Scientist: The binder covers a patch of helices and loops, rich in lysine and polar side chains, on ribonuclease H from Thermodesulfobacteriota.

The target sequence is MSRIALFTDVSINTNLKIGFGAYLIIPESYLKEKLYDLNKKEVKLKKFESTSSTKLEIETLLWSLEELEKSHKEIALYGNVTIYTDSQCIAGLSGRRTKLERSEFKSSKTNKELNNALLYRRFYRFSDRLKFEIIKLKGHSTSIIKDKIHKMFSTVDKGSRKALRAYLDKNKLHNKSVA

The starting minibinder, 74 residues long, is SDAERAARLLRIIRNFGMDDEDDGLYALKAAAEQGVSADDMRRRFARKLRRKIADPNLSEDDRVYYTDLLEELQ

Predicted starting complex, target first:
Amino acid sequence: MSRIALFTDVSINTNLKIGFGAYLIIPESYLKEKLYDLNKKEVKLKKFESTSSTKLEIETLLWSLEELEKSHKEIALYGNVTIYTDSQCIAGLSGRRTKLERSEFKSSKTNKELNNALLYRRFYRFSDRLKFEIIKLKGHSTSIIKDKIHKMFSTVDKGSRKALRAYLDKNKLHNKSVA
Amino acid sequence: SDAERAARLLRIIRNFGMDDEDDGLYALKAAAEQGVSADDMRRRFARKLRRKIADPNLSEDDRVYYTDLLEELQ
Repeated sequence: MSRIALFTDVSINTNLKIGFGAYLIIPESYLKEKLYDLNKKEVKLKKFESTSSTKLEIETLLWSLEELEKSHKEIALYGNVTIYTDSQCIAGLSGRRTKLERSEFKSSKTNKELNNALLYRRFYRFSDRLKFEIIKLKGHSTSIIKDKIHKMFSTVDKGSRKALRAYLDKNKLHNKSVA
Repeated sequence: SDAERAARLLRIIRNFGMDDEDDGLYALKAAAEQGVSADDMRRRFARKLRRKIADPNLSEDDRVYYTDLLEELQ
């Protein structure tokens, strides 16, 4: 049974509400073998506008899952995906499902739909179609396979940061005070 | 019992996810191995959640999440 490892990360400029999501899809078997040259793997990048840190994390995951379904059309039948993230928001989504659905995705205080309600619904629809698990990454590694996981994640992280930096520089949009 | 409370606390944290190397699942597992009481850990997480809720920049989505989790810890 072939498993797919999906890595996602984001980089955001909160003042401009512009960020980049990044993902990498590899067969999980690469994590169990000798270290593969990461320079041969292509991190996928996408710009998101009118976004926020939490929103961008969810948007990026959803985008990566849509792309995974396109590239691995049989995934819905066999559903063996491991999602690696450092996002607390994403790691918490499975446990929140019952409460969110009972509240119809509304704040009990305001009785208004949560800002990210549509994204939560999309996440749960994916969860119903795909068999995936989410692993929240820690900064500590005690095994050789975890060292490879952290290296893959670091490549995705750097990709999102580099893409945001390049966009801001090209458009002269980043804070000039950063000089 | 302490064991039952620790198991419930771990389940809650695992199900809702906690952002933190200091007070998260890692700290819970280490504390349980060292004999720190579940009540002590619950109070530490509740205090952390209250600090997060007090942040004026916290989004309403996250405020609802942390408030719900705080209520679950009682």

How do they meet?

Colleague: Mainly through binder helix 4. Its D61 sits against target L114, N115, N116 and Y120, hydrogen bonding to Y120 and the backbone of both asparagines. Binder V64 rests on target L114, and binder Y65 on target R96. All structures and binding effects here are computed, not measured.

Scientist: The first step is F16→D + D62→T. What do those positions touch?

Colleague: F16, in helix 1, grazes target Q88, and D62, in helix 4, hydrogen bonds to target T54. The pair ranks lower than the start. With no reliable pose for the variant, neither edit can be singled out.

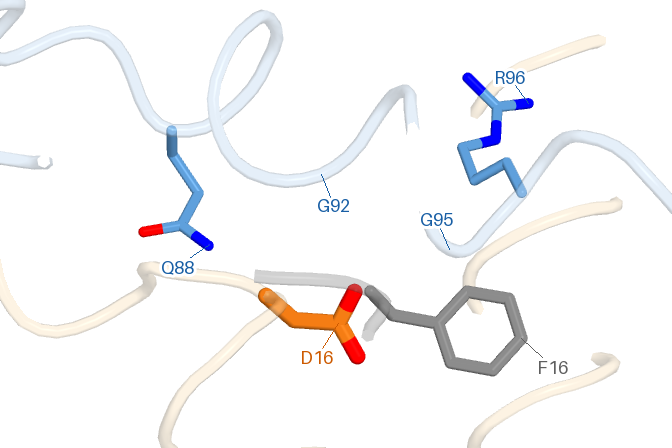
F16→D overlaid on the earlier pose near target Q88, G92, G95 and R96, with the old side chain gray, the new one orange and target residues blue. Each close-up shows one of several predicted models, with close polar atoms joined by dashes; the text goes by what most predictions agree on, which may be fewer bonds.

Scientist: What about M18→K?

Colleague: M18 lies in a loop and brushes target K136. Predicted affinity is about the same, and the edit is not kept. The pose is uncertain, but this methionine probably contributes little.

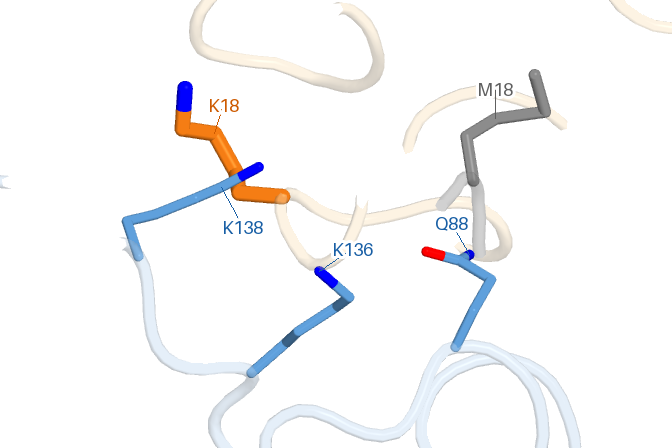
M18→K overlaid on the earlier pose, with target Q88, K136 and K138.

Scientist: And D68→P?

Colleague: D68, in helix 4, lies against target K99 and forms a salt bridge with it. The calculation disfavors proline. No dependable pose emerges, though proline removes the charge and may also distort the helix.

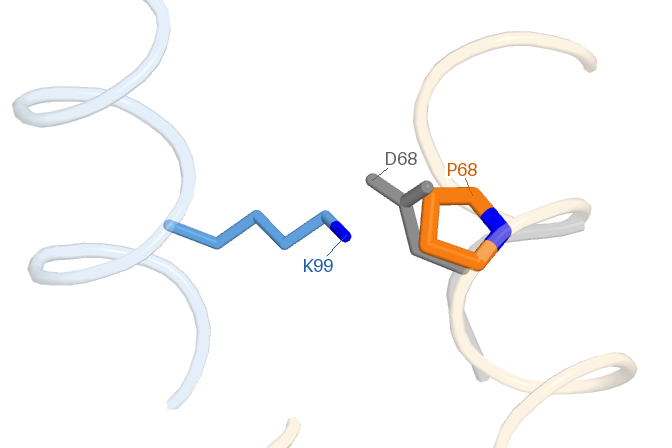
D68→P placed on the earlier pose beside target K99.

Scientist: How does D19→G + E60→R fare?

Colleague: Loop residue D19 just reaches target Q88, while E60, in helix 4, hydrogen bonds to target S107. Together the edits are predicted to impair binding. The new contacts are unclear, but a more positive binder may suit this lysine-rich surface poorly.

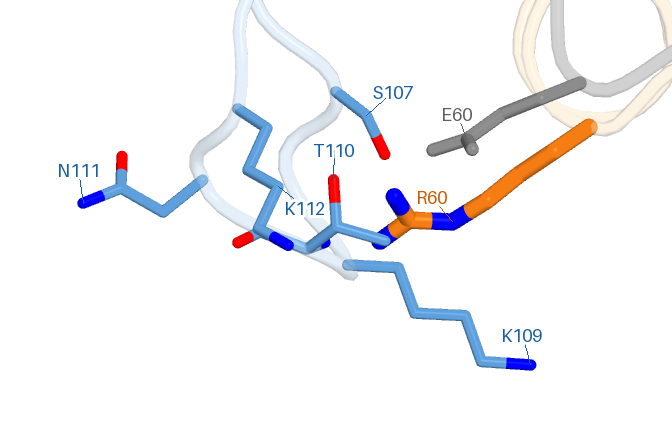
E60→R overlaid on the earlier pose, with target S107, K109, T110, N111 and K112.

Scientist: What happens with E71→K?

Colleague: E71, in helix 4, lightly touches target K99. The variant is inferior by the score. Its placement is unreliable, so repulsion between the two lysines is only a plausible explanation.

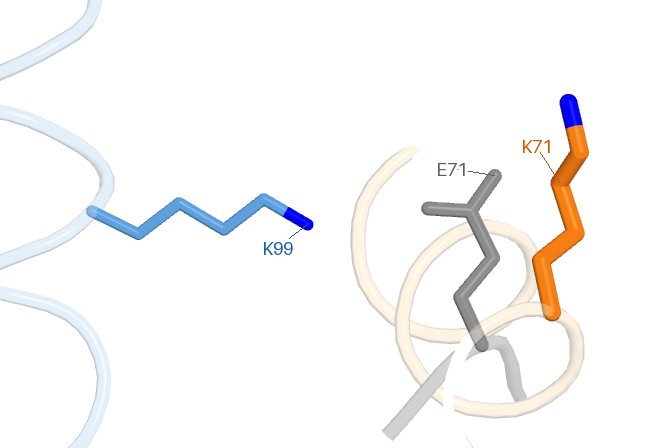
E71→K beside target K99.

Scientist: And E60→R + E71→F?

Colleague: These replace the glutamates that hydrogen bond to target S107 and skim target K99. Predicted affinity is lower. There is no trustworthy pose, but losing acids near target lysines may be the cost.

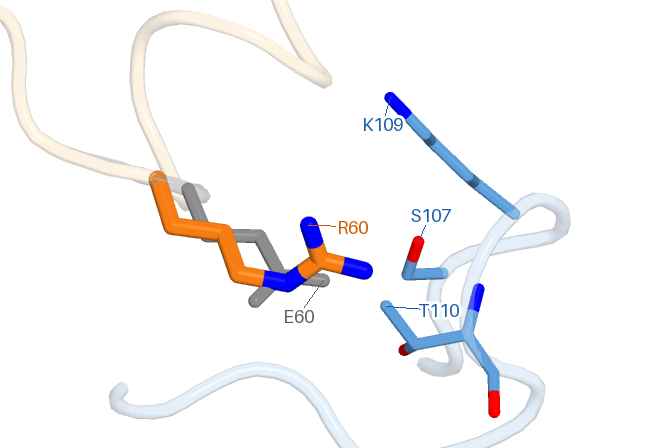
E60→R placed on the earlier pose near target S107, K109 and T110.

Scientist: What does D61→E + E71→L do?

Colleague: D61 makes the hydrogen bonds to target N115, N116 and Y120, and E71 grazes target K99. This step ranks lower, with its pose unresolved. Glutamate keeps the charge at 61 but may be too long for those bonds, although losing E71 could also account for the result.

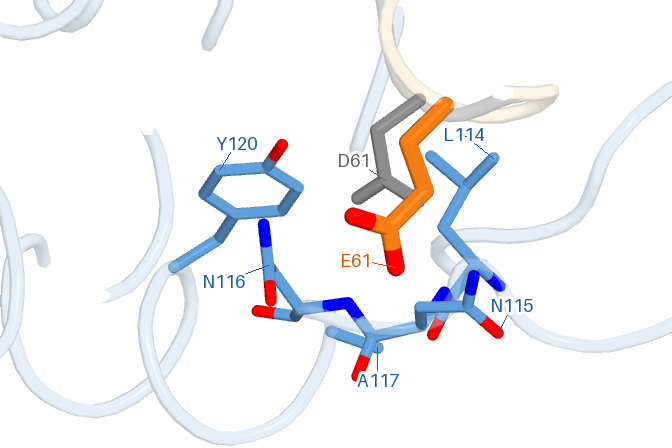
D61→E overlaid on the earlier pose, with target L114, N115, N116, A117 and Y120.

Scientist: How about D61→F + D68→M?

Colleague: The old residues supply that same hydrogen bond network and the salt bridge to target K99. The pair is disfavored by the calculation. The geometry is uncertain, but neither nonpolar side chain can reproduce those polar interactions, which likely matters.

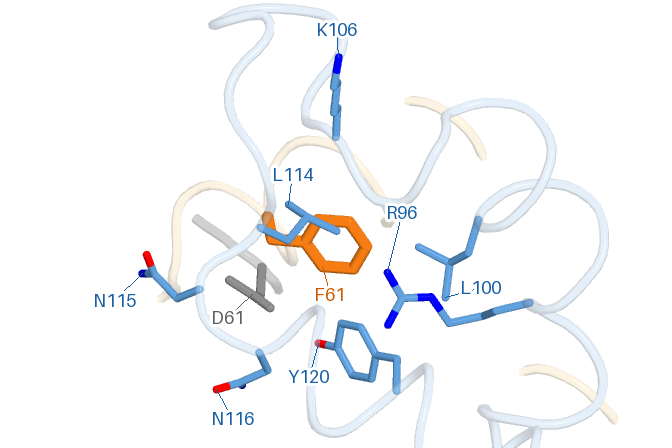
D61→F placed on the earlier pose among target residues including R96, L114, N115, N116 and Y120.

Scientist: And Y26→F + D61→S?

Colleague: Y26, in helix 2, has no consistent target contact, whereas D61 nestles against target L114 to N116 and Y120. The edits are predicted to impair binding, so the start remains the best design so far. No pose is convincing; serine may be too short, and it lacks the charge that suits backbone NH groups.

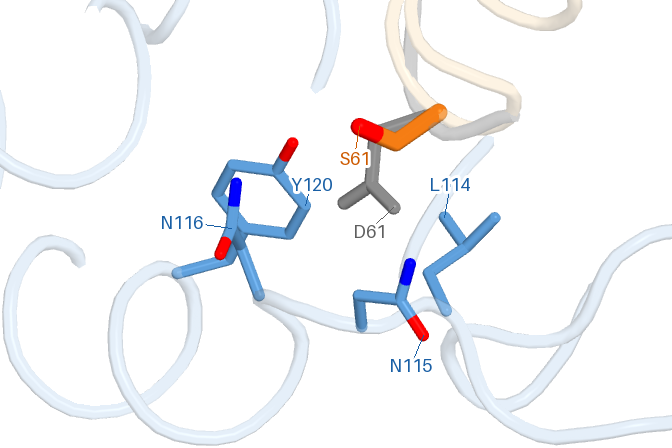
D61→S overlaid on the earlier pose, with target L114, N115, N116 and Y120.

Scientist: What comes of G17→L + E60→D?

Colleague: Loop residue G17 brushes target Q88, and E60 hydrogen bonds to target S107. The result is inferior by the score and cannot be placed reliably. Leucine might strain a turn that suits glycine, or the shorter acid might reach less well.

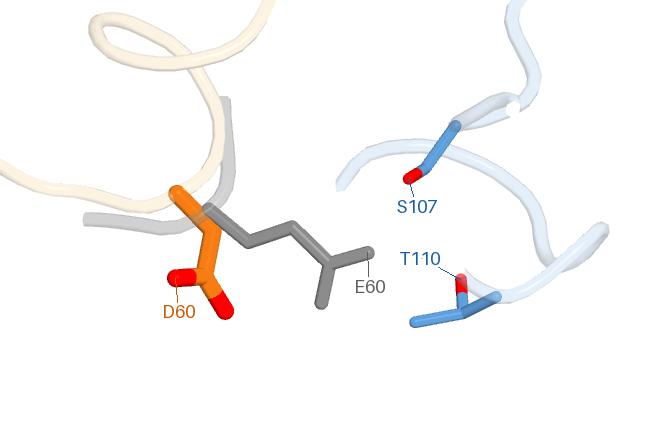
E60→D with target S107 and T110.

Scientist: What about D62→M?

Colleague: D62 hydrogen bonds to target T54. With methionine, predicted affinity is higher, making this the best design so far. M62 lies against target Q88 and C89, suggesting that this spot rewards a larger, nonpolar side chain. Binder Y65 and Y66 gain contacts with target G92 and Q88 respectively, and the D61 backbone hydrogen bonds to target R96. E60 loses its bond to target S107, so that bond seems dispensable.

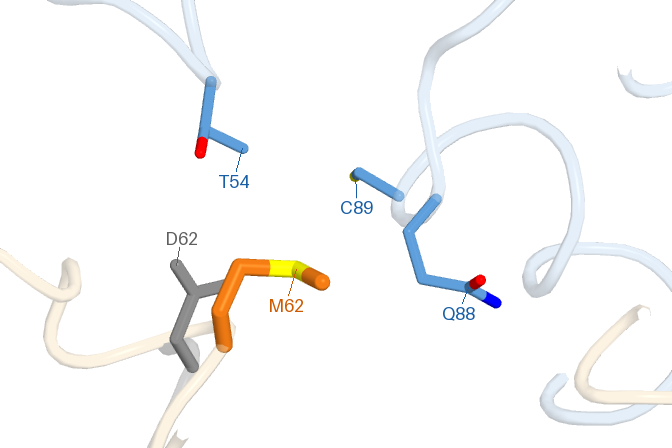
D62→M with target T54, Q88 and C89.

Scientist: On that design, what does M18→F + Y65→G do?

Colleague: M18 now grazes target K138, and Y65, in helix 4, rests on target G92 and R96. The pair ranks about level and is not carried forward. G65 hardly reaches target R96, but F18 settles on target Q88. Binder F16 trades target Q88 for G95 and R96, and binder N15 gains a backbone hydrogen bond to target G95. Those gains may offset the missing tyrosine.

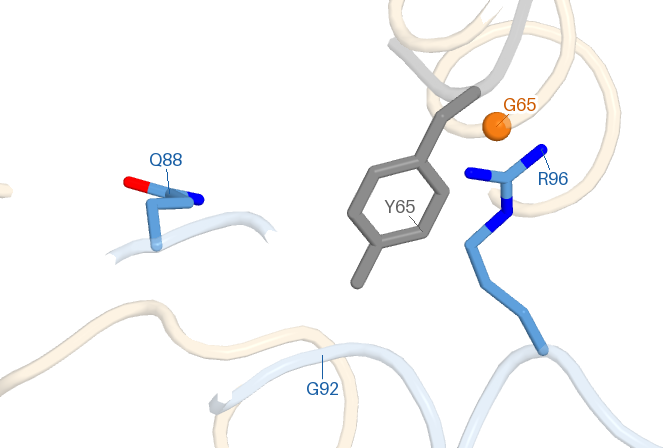
Y65→G with target Q88, G92 and R96.

Scientist: And M41→P + T67→E?

Colleague: Neither M41, in helix 3, nor T67, in helix 4, touches the target consistently. The variant is superior by the score, and both edits are kept. E67 forms a salt bridge with target K109, while P41 makes no lasting contact. Binder E71 also gains a salt bridge to target K99, and Y65 leans on and hydrogen bonds to target Q88. Charge pairing is a likely reason, though the edits are not tested apart.

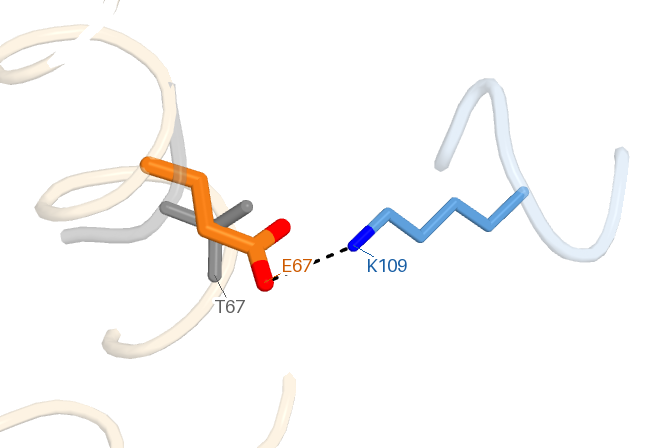
T67→E beside target K109.

Scientist: How does M62→W fare?

Colleague: M62 sits against target Q88 and C89. The calculation favors tryptophan, which joins the best design so far. W62 keeps both contacts and hydrogen bonds to target T54, so its broad ring and NH group seem to combine what methionine and aspartate each offer. Binder E60 and V64 now touch target S107, and E72 meets target K99, although some contacts go, including the bond from D61 to target N116.

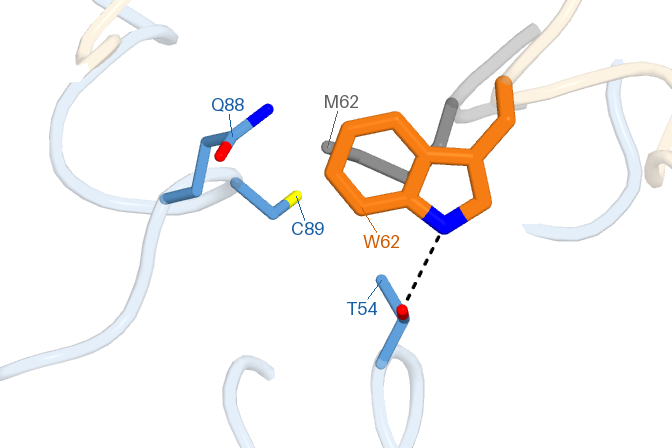
M62→W with target T54, Q88 and C89.

Scientist: What happens with R43→E?

Colleague: R43, in helix 3, has no regular partner on the target. The edit ranks lower and is dropped. E43 has no partner either, while binder D19 and Y65 lose their packing against target K138 and Q88 respectively. Direct contacts do not explain this; the effect may pass through the binder's fold.

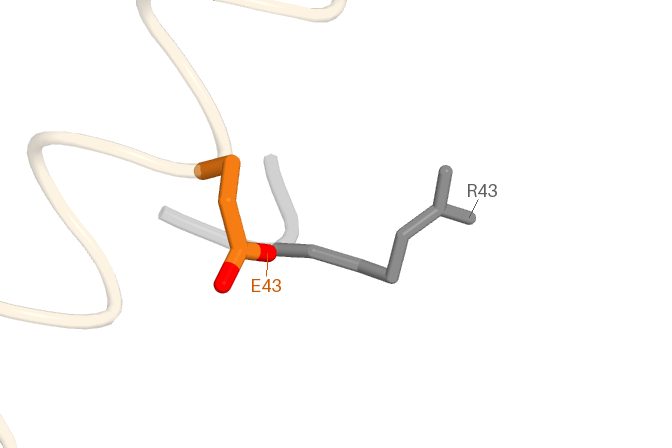
R43→E, with no target residue near enough to draw.

Scientist: And M18→F + E72→K?

Colleague: M18 now skims target Q88, and E72, in helix 4, lies against target K99 in a salt bridge. The pair is predicted to improve binding and is kept. F18 only brushes target Q88, K72 just reaches target G95 and K99, and Y65 loses its packing against target Q88. The contacts leave the gain unexplained, and neither edit can take the credit alone.

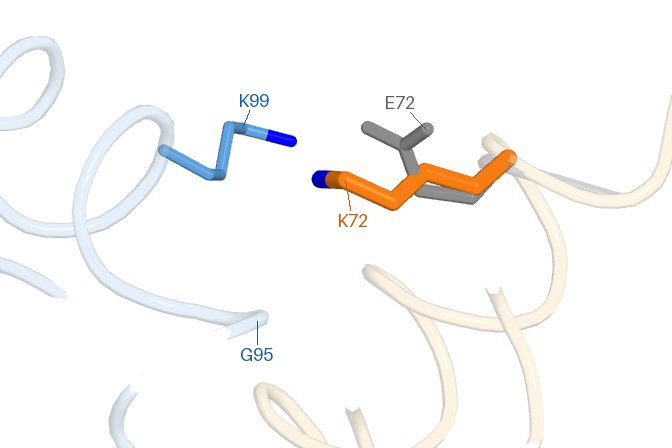
E72→K with target G95 and K99.

Scientist: Which design is best overall?

Colleague: The one carrying M18→F + M41→P + D62→W + T67→E + E72→K. It ranks far higher than the start, and its interface is predicted with confidence.

Its sequence is SDAERAARLLRIIRNFGFDDEDDGLYALKAAAEQGVSADDPRRRFARKLRRKIADPNLSEDWRVYYEDLLEKLQ

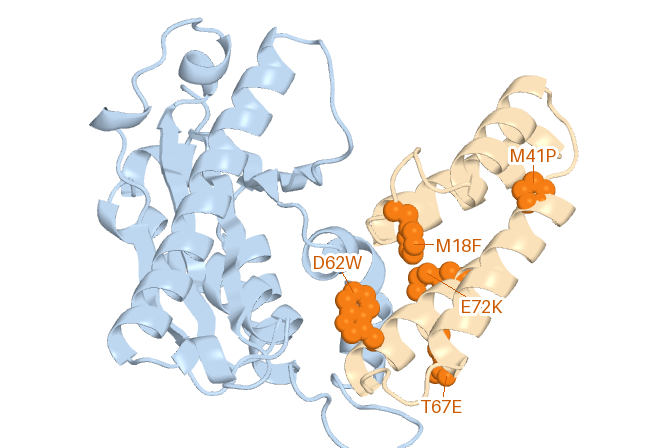
The whole final complex, with the target pale blue, the binder pale orange and side chains that differ from the start as orange spheres.

Scientist: So what does this target want from a binder?

Colleague: The predictions favor an interface carried by helix 4. The clearest preference is at binder position 62, for a large side chain that covers target Q88 and C89 and can hydrogen bond to target T54, as tryptophan does. Aspartate appears to suit position 61, facing target Y120 and the backbone of N115 and N116; every replacement ranks lower, though each comes with another edit. Binder V64 supplies nonpolar contact with target L114, and Y65 meets target Q88 and R96, although its loss can apparently be offset. Binder N15, F16 and G17 add backbone hydrogen bonds to target G95, Q88 and K136 respectively.

The favored designs also carry acids at binder position 60 near target S107, at 67 near target K109, and at 68 and 71 near target K99. The calculations argue against proline at 68, lysine at 71 and, less directly, arginine at 60. Negative charge seems to help only in particular places, since R43→E ranks lower and the best design carries E72→K.